Biochemist: How does a nanobody grip a surface where exposed aromatic and aliphatic side chains lie among charged groups and histidines? That is the problem on this aminoacyl-tRNA hydrolase from Trachymyrmex septentrionalis.

The target is: MYSKRKKKFRMIKKRVALDEYVFYSILNTDIPMELGVAASMITRGILCLYNKLVIDRIKNPYIVQWHSGEHIIVLRGYNHKHLKYLKNETKFVALGTHATYHRWYHNRIMLVLSVFGRKEEIENVFDRLSYLR

The starting nanobody is: QVQLQESGGGLVQAGGSLRLSCAASGTRVSISLMGWYRQAPGKEREFVATIFPSGSTEYADSVKGRFTISRDNAKNTVYLQMNSLKPEDTAVYYCAVLLFRIRPTTYWGQGTQVTVSS

Backbone model:
Amino acid sequence: MYSKRKKKFRMIKKRVALDEYVFYSILNTDIPMELGVAASMITRGILCLYNKLVIDRIKNPYIVQWHSGEHIIVLRGYNHKHLKYLKNETKFVALGTHATYHRWYHNRIMLVLSVFGRKEEIENVFDRLSYLR
Amino acid sequence: QVQLQESGGGLVQAGGSLRLSCAASGTRVSISLMGWYRQAPGKEREFVATIFPSGSTEYADSVKGRFTISRDNAKNTVYLQMNSLKPEDTAVYYCAVLLFRIRPTTYWGQGTQVTVSS
């Protein structure tokens, strides 16, 4: 019979192996970006968020797990107010977020919202969004 | 090339109204990010209002409820209706368009003077 300590350790490893971690990229489609510009902004947002998470000692293990599938989901956001709303909704359920802005003098417009976390915890925030086609 | 031409500025008494116009060429206002900015003497240029392709609008707190941005797609023109004008609204008003073609680029008009006397 396994000790309670060894049984608990096996269950913890099992749980981590079953969790799927994902990046979401939400593009502001109210900004008429050419395809290459949009791709560049999505890429920069994911890279910025990835770099923040890789150096975080607490969050780094989730990035290690994410590398097993490297899943990235790109969705359509309606406008910059919608992206701000989504950022607030994901703030406490995601492992990390990053907002990519364009600064237009004293005004800033959110172009892309990047979110990383456990898929089951964050996917419902985005369940009404369409994929970028 | 993108060009923006403002008109409708002038001298007005406090409490009065003005409507600014921005005629655009080289881009369609219906699918462009358009805005109004202003610059008073000795101050930095500041945001006033923006209208997005969706028709969604945003305003600076100092003008909310008094100013309205709108557009006429057939005339390819953006407007700023300014009501309940105050002396602190005195500035050169600039029309702007922000395009995301190769890179984010802002195009400016020449500006139109608005002077509000007390």
């Amino acid at each position: 019979m396994y000790s309670k300590r060894k049984k608990k350790f096996r269950m913890i490893k099992k749980r981590v192996a079953l969790d799927e971690y994902v990046f979401y990229s939400i593009l502001n489609t109210d900004i008429p970006m050419e395809l290459g510009v949009a791709a560049s902004m999505i890429t920069r947002g994911i890279l910025c968020l990835y770099n923040k998470l890789v150096i975080d000692r607490i969050k780094n293990p989730y990035i290690v797990q994410w590398h097993s599938g490297e899943h990235i989901i790109v969705l359509r956001g309606y406008n910059h107010k919608h992206l701000k709303y989504l950022k607030n909704e994901t703030k406490f359920v995601a492992l990390g977020t990053h907002a990519t802005y364009h600064r237009w003098y004293h005004n800033r417009i959110m172009l892309v919202l990047s979110v990383f976390g456990r898929k089951e915890e964050i996917e419902n925030v985005f369940d009404r969004l369409s994929y970028l086609r | 090339q993108v060009q923006l031409q403002e008109s409708g500025g002038g001298l007005v008494q406090a409490g009065g109204s003005l409507r600014l116009s921005c005629a655009a060429s080289g881009t369609r206002v219906s699918i462009s990010l358009m805005g109004w900015y202003r610059q008073a003497p000795g101050k930095e240029r500041e945001f006033v209002a923006t209208i997005f392709p969706s028709g969604s609008t945003e305003y600076a707190d100092s003008v909310k409820g008094r100013f309205t941005i709108s557009r006429d797609n057939a005339k390819n023109t953006v407007y700023l209706q300014m009501n309940s004008l105050k002396p602190e609204d005195t500035a050169v008003y600039y029309c702007a368009v922000l395009l995301f073609r190769i890179r984010p680029t802002t195009y400016w008009g020449q500006g139109t003077q608005v002077t509000v006397s007390s």

Structural biologist: It has to cover the greasy parts while leaving the polar groups with partners. All structures and outcomes here come from computer prediction, not measurement. Residues are numbered sequentially, without an antibody scheme, and the parent is the best design so far.

Biochemist: What does L98→A do in the binder's CDR3?

Structural biologist: Predicted binding is improved, so it joins the parent. Alanine still meets the target's strand residues H102 and W104, as leucine does. A few contacts elsewhere disappear, so the gain may reflect less crowding against those rings.

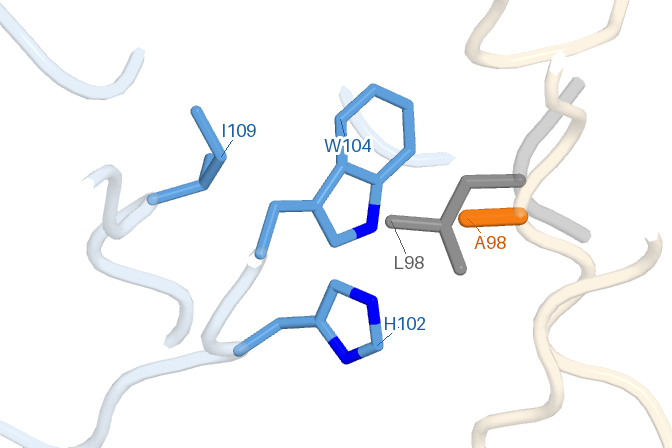
L98→A beside target H102, W104 and I109, with the old side chain gray, the new one orange and target residues blue. Throughout, dashed lines are the polar contacts of just the one model drawn; the text follows the consensus of the predictions, so the two can differ.

Biochemist: And P53→K, in CDR2?

Structural biologist: Predicted binding is essentially unchanged, and the parent stays. Proline rests against target P32, whereas lysine lies along target D30 and hydrogen-bonds to the backbone of T29. It looks like an even trade.

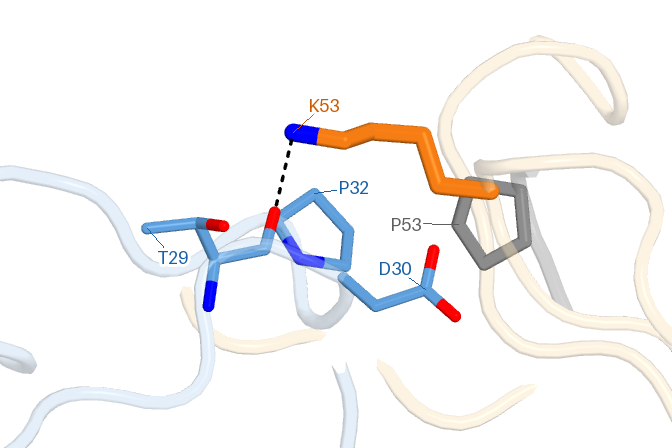
P53→K with target T29, D30 and P32.

Biochemist: What about G35→L in CDR1 with S54→D in CDR2?

Structural biologist: The pair reduces predicted binding. Leucine reaches target W104, which glycine only grazes. Serine hydrogen-bonds to target D30, while aspartate keeps the backbone bond and adds one to target N79, but brings its negative charge close to D30. Repulsion is plausible, though the leucine could also be responsible.

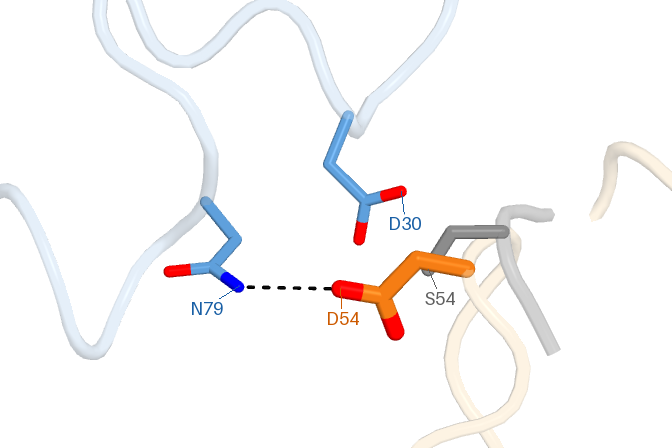
S54→D with target D30 and N79.

Biochemist: Suppose CDR2 takes P53→R and E58→Y.

Structural biologist: Predicted binding is reduced. Arginine keeps the contact with target P32 and bonds to the T29 backbone. Tyrosine, however, gives up glutamate's hydrogen bond to target H80 and salt bridge to K81, and only brushes target N107. I suspect that loss, but the mutations aren't separated.

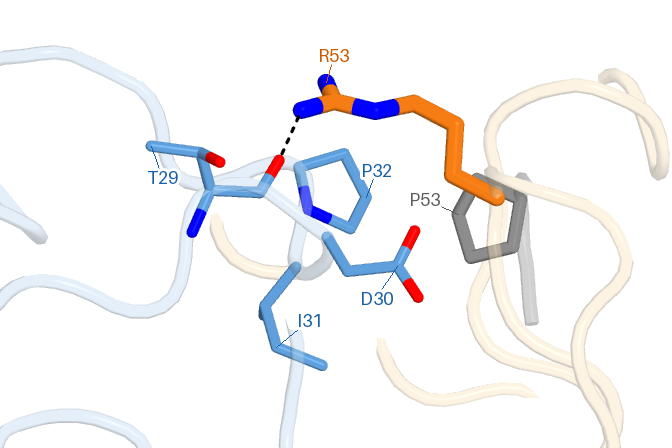
P53→R with target T29, D30, I31 and P32.

Biochemist: How does P53→K fare alongside T106→D in CDR3?

Structural biologist: Together they improve predicted binding, and both are kept. Threonine hardly reaches target H102 and W104 in the parent, whereas aspartate hydrogen-bonds to both, a natural role for a carboxylate beside ring NH groups. Lysine alone makes no difference, so aspartate probably supplies the gain, even as binder E58 loses its bonds to target H80 and K81.

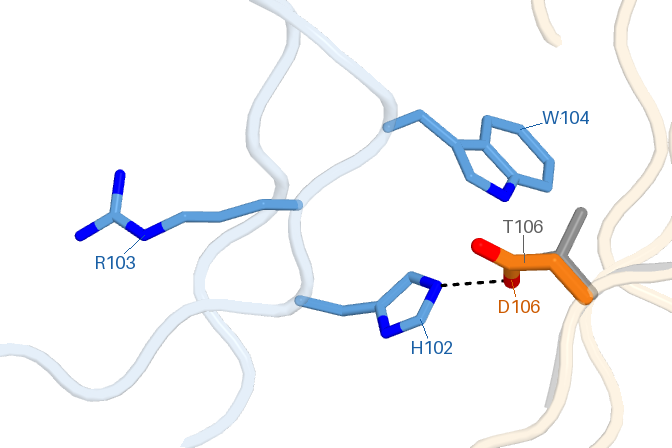
T106→D with target H102, R103 and W104.

Biochemist: The next step pairs the binder's I31→A in CDR1 with T57→Q in CDR2.

Structural biologist: Predicted binding improves, making this the parent. Position 31 skims target P32 either way, and glutamine loses threonine's faint touch on target K81. Nearby, binder K53 trades its bond to target T29 for a backbone bond with D30, and binder E58 regains target H80. The loops may settle better, but neither mutation can be credited alone.

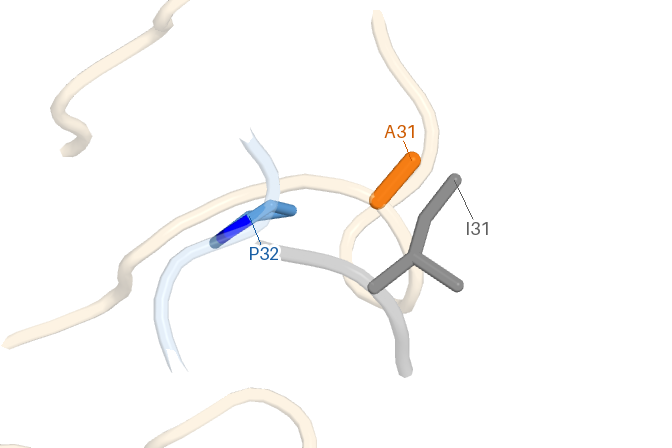
Binder I31→A with target P32.

Biochemist: What happens with F52→N and S54→H in CDR2?

Structural biologist: Predicted binding is sharply reduced. Phenylalanine spans target D30, I31, H80 and I109, while asparagine reaches only D30, with a hydrogen bond. Histidine replaces serine's side-chain bond to D30 with one to the backbone of target Y78. The new polar contacts apparently cannot make up for those lost.

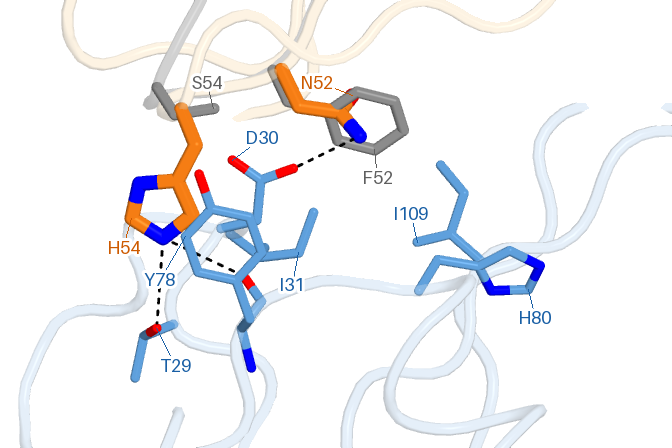
F52→N and S54→H with target T29, D30, I31, Y78, H80 and I109.

Biochemist: And I102→F with D106→L, both in CDR3?

Structural biologist: They bring a large reduction in predicted binding. Either residue at binder position 102 only grazes target V37. Leucine lies against target W104 and Y105 but cannot make aspartate's hydrogen bond to H102. That fits a need for a polar group there, although the phenylalanine may contribute.

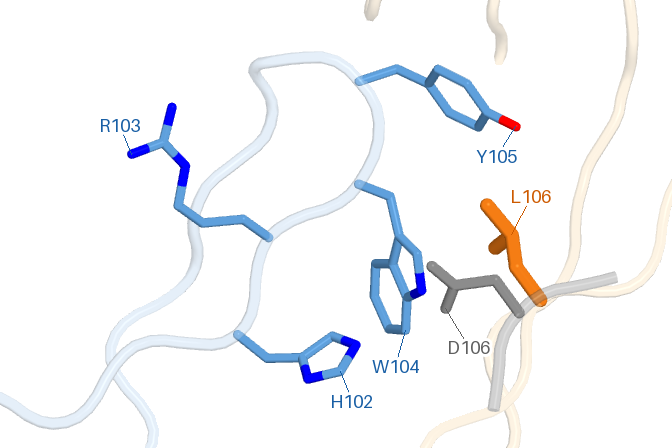
D106→L with target H102, R103, W104 and Y105.

Biochemist: What comes of P104→V in the same loop?

Structural biologist: It improves predicted binding and is carried forward. Proline sits against M41 on a target helix, while valine only lightly touches target V37, M41 and H102, which doesn't explain the gain. Removing proline may let the binder reseat: its framework R45 now bonds to target Y105, and its Y37 switches its bond from the target's W104 backbone to N107.

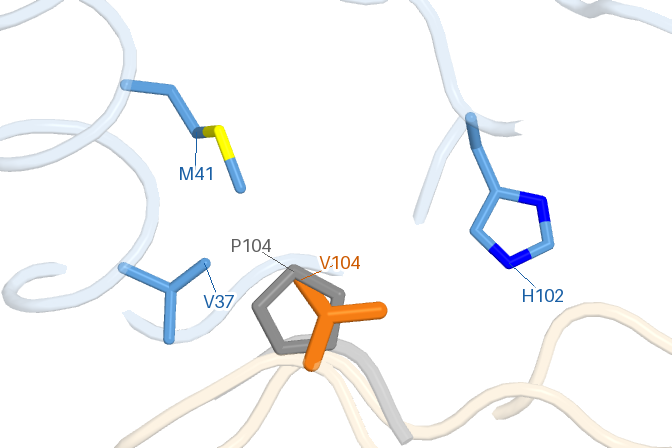
P104→V with target V37, M41 and H102.

Biochemist: Back in CDR2, what about S56→Y?

Structural biologist: Predicted binding is reduced. Serine's hydroxyl bonds to target D30, whereas tyrosine leans on target N79 instead, and binder E58 loses its salt bridge to target K81. A small donor seems to suit this spot better than a ring.

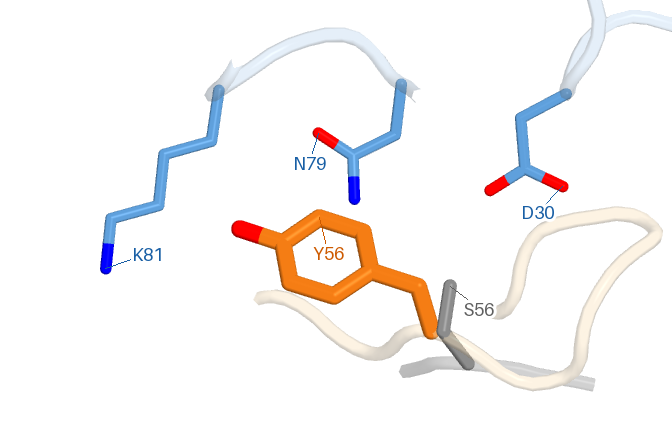
S56→Y with target D30, N79 and K81.

Biochemist: Take L33→D in CDR1 together with F100→Y in CDR3.

Structural biologist: Predicted binding is greatly reduced, and the complex cannot be modelled reliably, so the new contacts are unknown. In the parent, leucine covers target I31 and I109, and phenylalanine nestles among target I31, M33, V37, H102 and L111. Burying either a charge or a hydroxyl in such greasy surroundings could be costly.

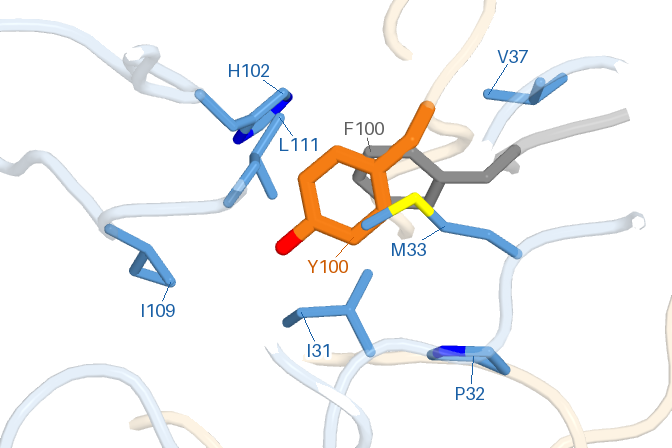
F100→Y, laid onto the parent's pose, with target I31, P32, M33, V37, H102, I109 and L111.

Biochemist: And L33→N alone?

Structural biologist: Here predicted binding is steeply reduced. Asparagine is near leucine in size, but it loses target I109 and only skims D30, I31 and P32. Binder K53 and S56 also lose bonds to target D30. The position appears to need hydrocarbon.

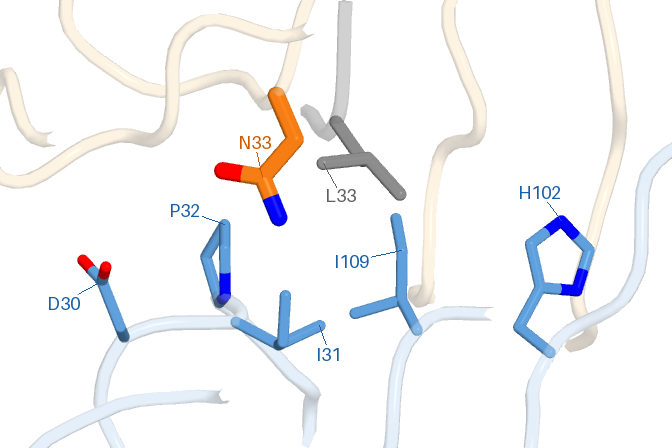
L33→N with target D30, I31, P32, H102 and I109.

Biochemist: What does A31→L do in CDR1?

Structural biologist: It reduces predicted binding by a wide margin. Both residues have only glancing contact with target P32, so direct contacts don't explain it. The binder's R45 bond to target Y105 and its E58 salt bridge vanish, hinting that bulk here disturbs the pose. That would also fit the earlier gain when alanine replaces isoleucine.

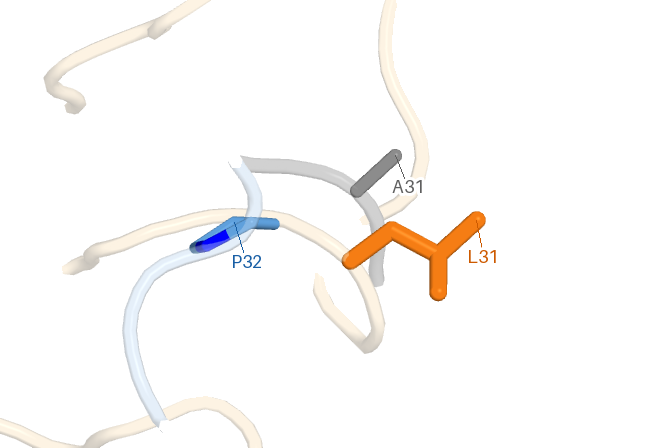
A31→L with target P32.

Biochemist: How about F52→N by itself?

Structural biologist: Predicted binding is heavily reduced. Asparagine again bonds to target D30 and abandons I31, H80 and I109. This mutation does the damage without help from S54→H, suggesting that the ring's broad coverage is worth more than the hydrogen bond.

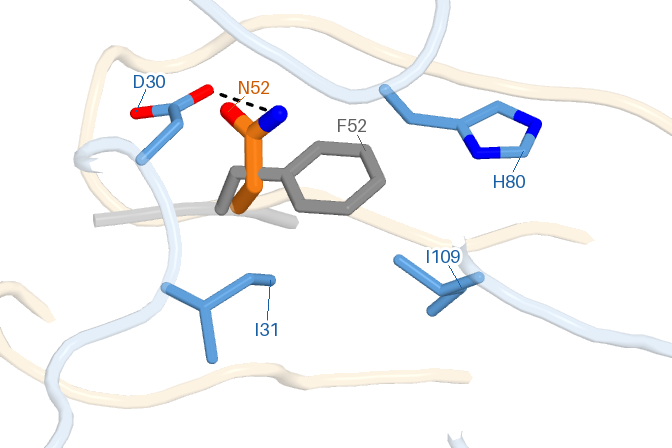
F52→N with target D30, I31, H80 and I109.

Biochemist: And L33→I in CDR1 with L99→N in CDR3?

Structural biologist: With these, predicted binding is reduced. Isoleucine keeps target I31 and picks up P32 and W104, but loses I109. Neither residue at binder position 99 has a lasting target contact. Leucine's shape may matter at 33, though asparagine could be altering CDR3.

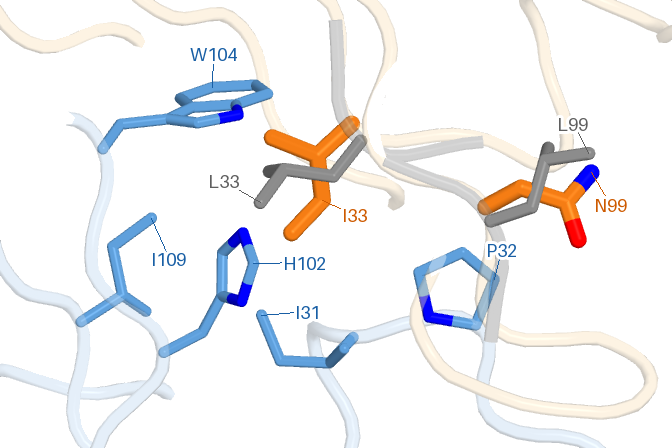
L33→I and L99→N with target I31, P32, H102, W104 and I109.

Biochemist: Which design comes out best overall?

Structural biologist: The one carrying I31→A, P53→K, T57→Q, L98→A, P104→V and T106→D. Its predicted binding is greatly improved over the start, and its interface is modelled with confidence.

Its sequence is: QVQLQESGGGLVQAGGSLRLSCAASGTRVSASLMGWYRQAPGKEREFVATIFKSGSQEYADSVKGRFTISRDNAKNTVYLQMNSLKPEDTAVYYCAVALFRIRVTDYWGQGTQVTVSS

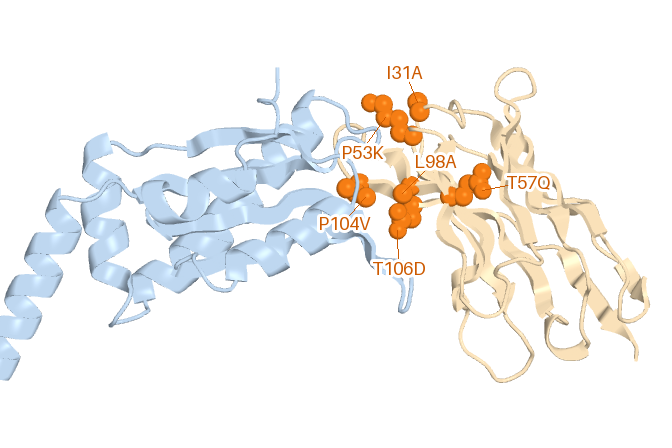
The whole final complex, with the target pale blue, the binder pale orange and side chains that differ from the start as orange spheres.

Biochemist: So what does this target want from a binder?

Structural biologist: The predictions favor a hydrophobic core with well-placed polar partners around it. Binder L33 and F52 cover target I31 and I109, and F100 occupies the neighboring greasy patch, though it is never varied alone. Target H102 and W104 suit a small residue at binder position 98 and a hydrogen-bonding aspartate at 106, while the binder's framework Y37, R45 and W108 gather around target Y105.

At the edges, binder S54 and S56 offer hydroxyls to target D30, E58 pairs with target H80 and K81, and R101 with target E34. Away from close contact, the predictions prefer alanine at binder position 31 and valine over proline at 104. They argue against polar replacements at 33 or 52, bulk at 31, 56 or 98 and, more tentatively, a negative charge beside target D30.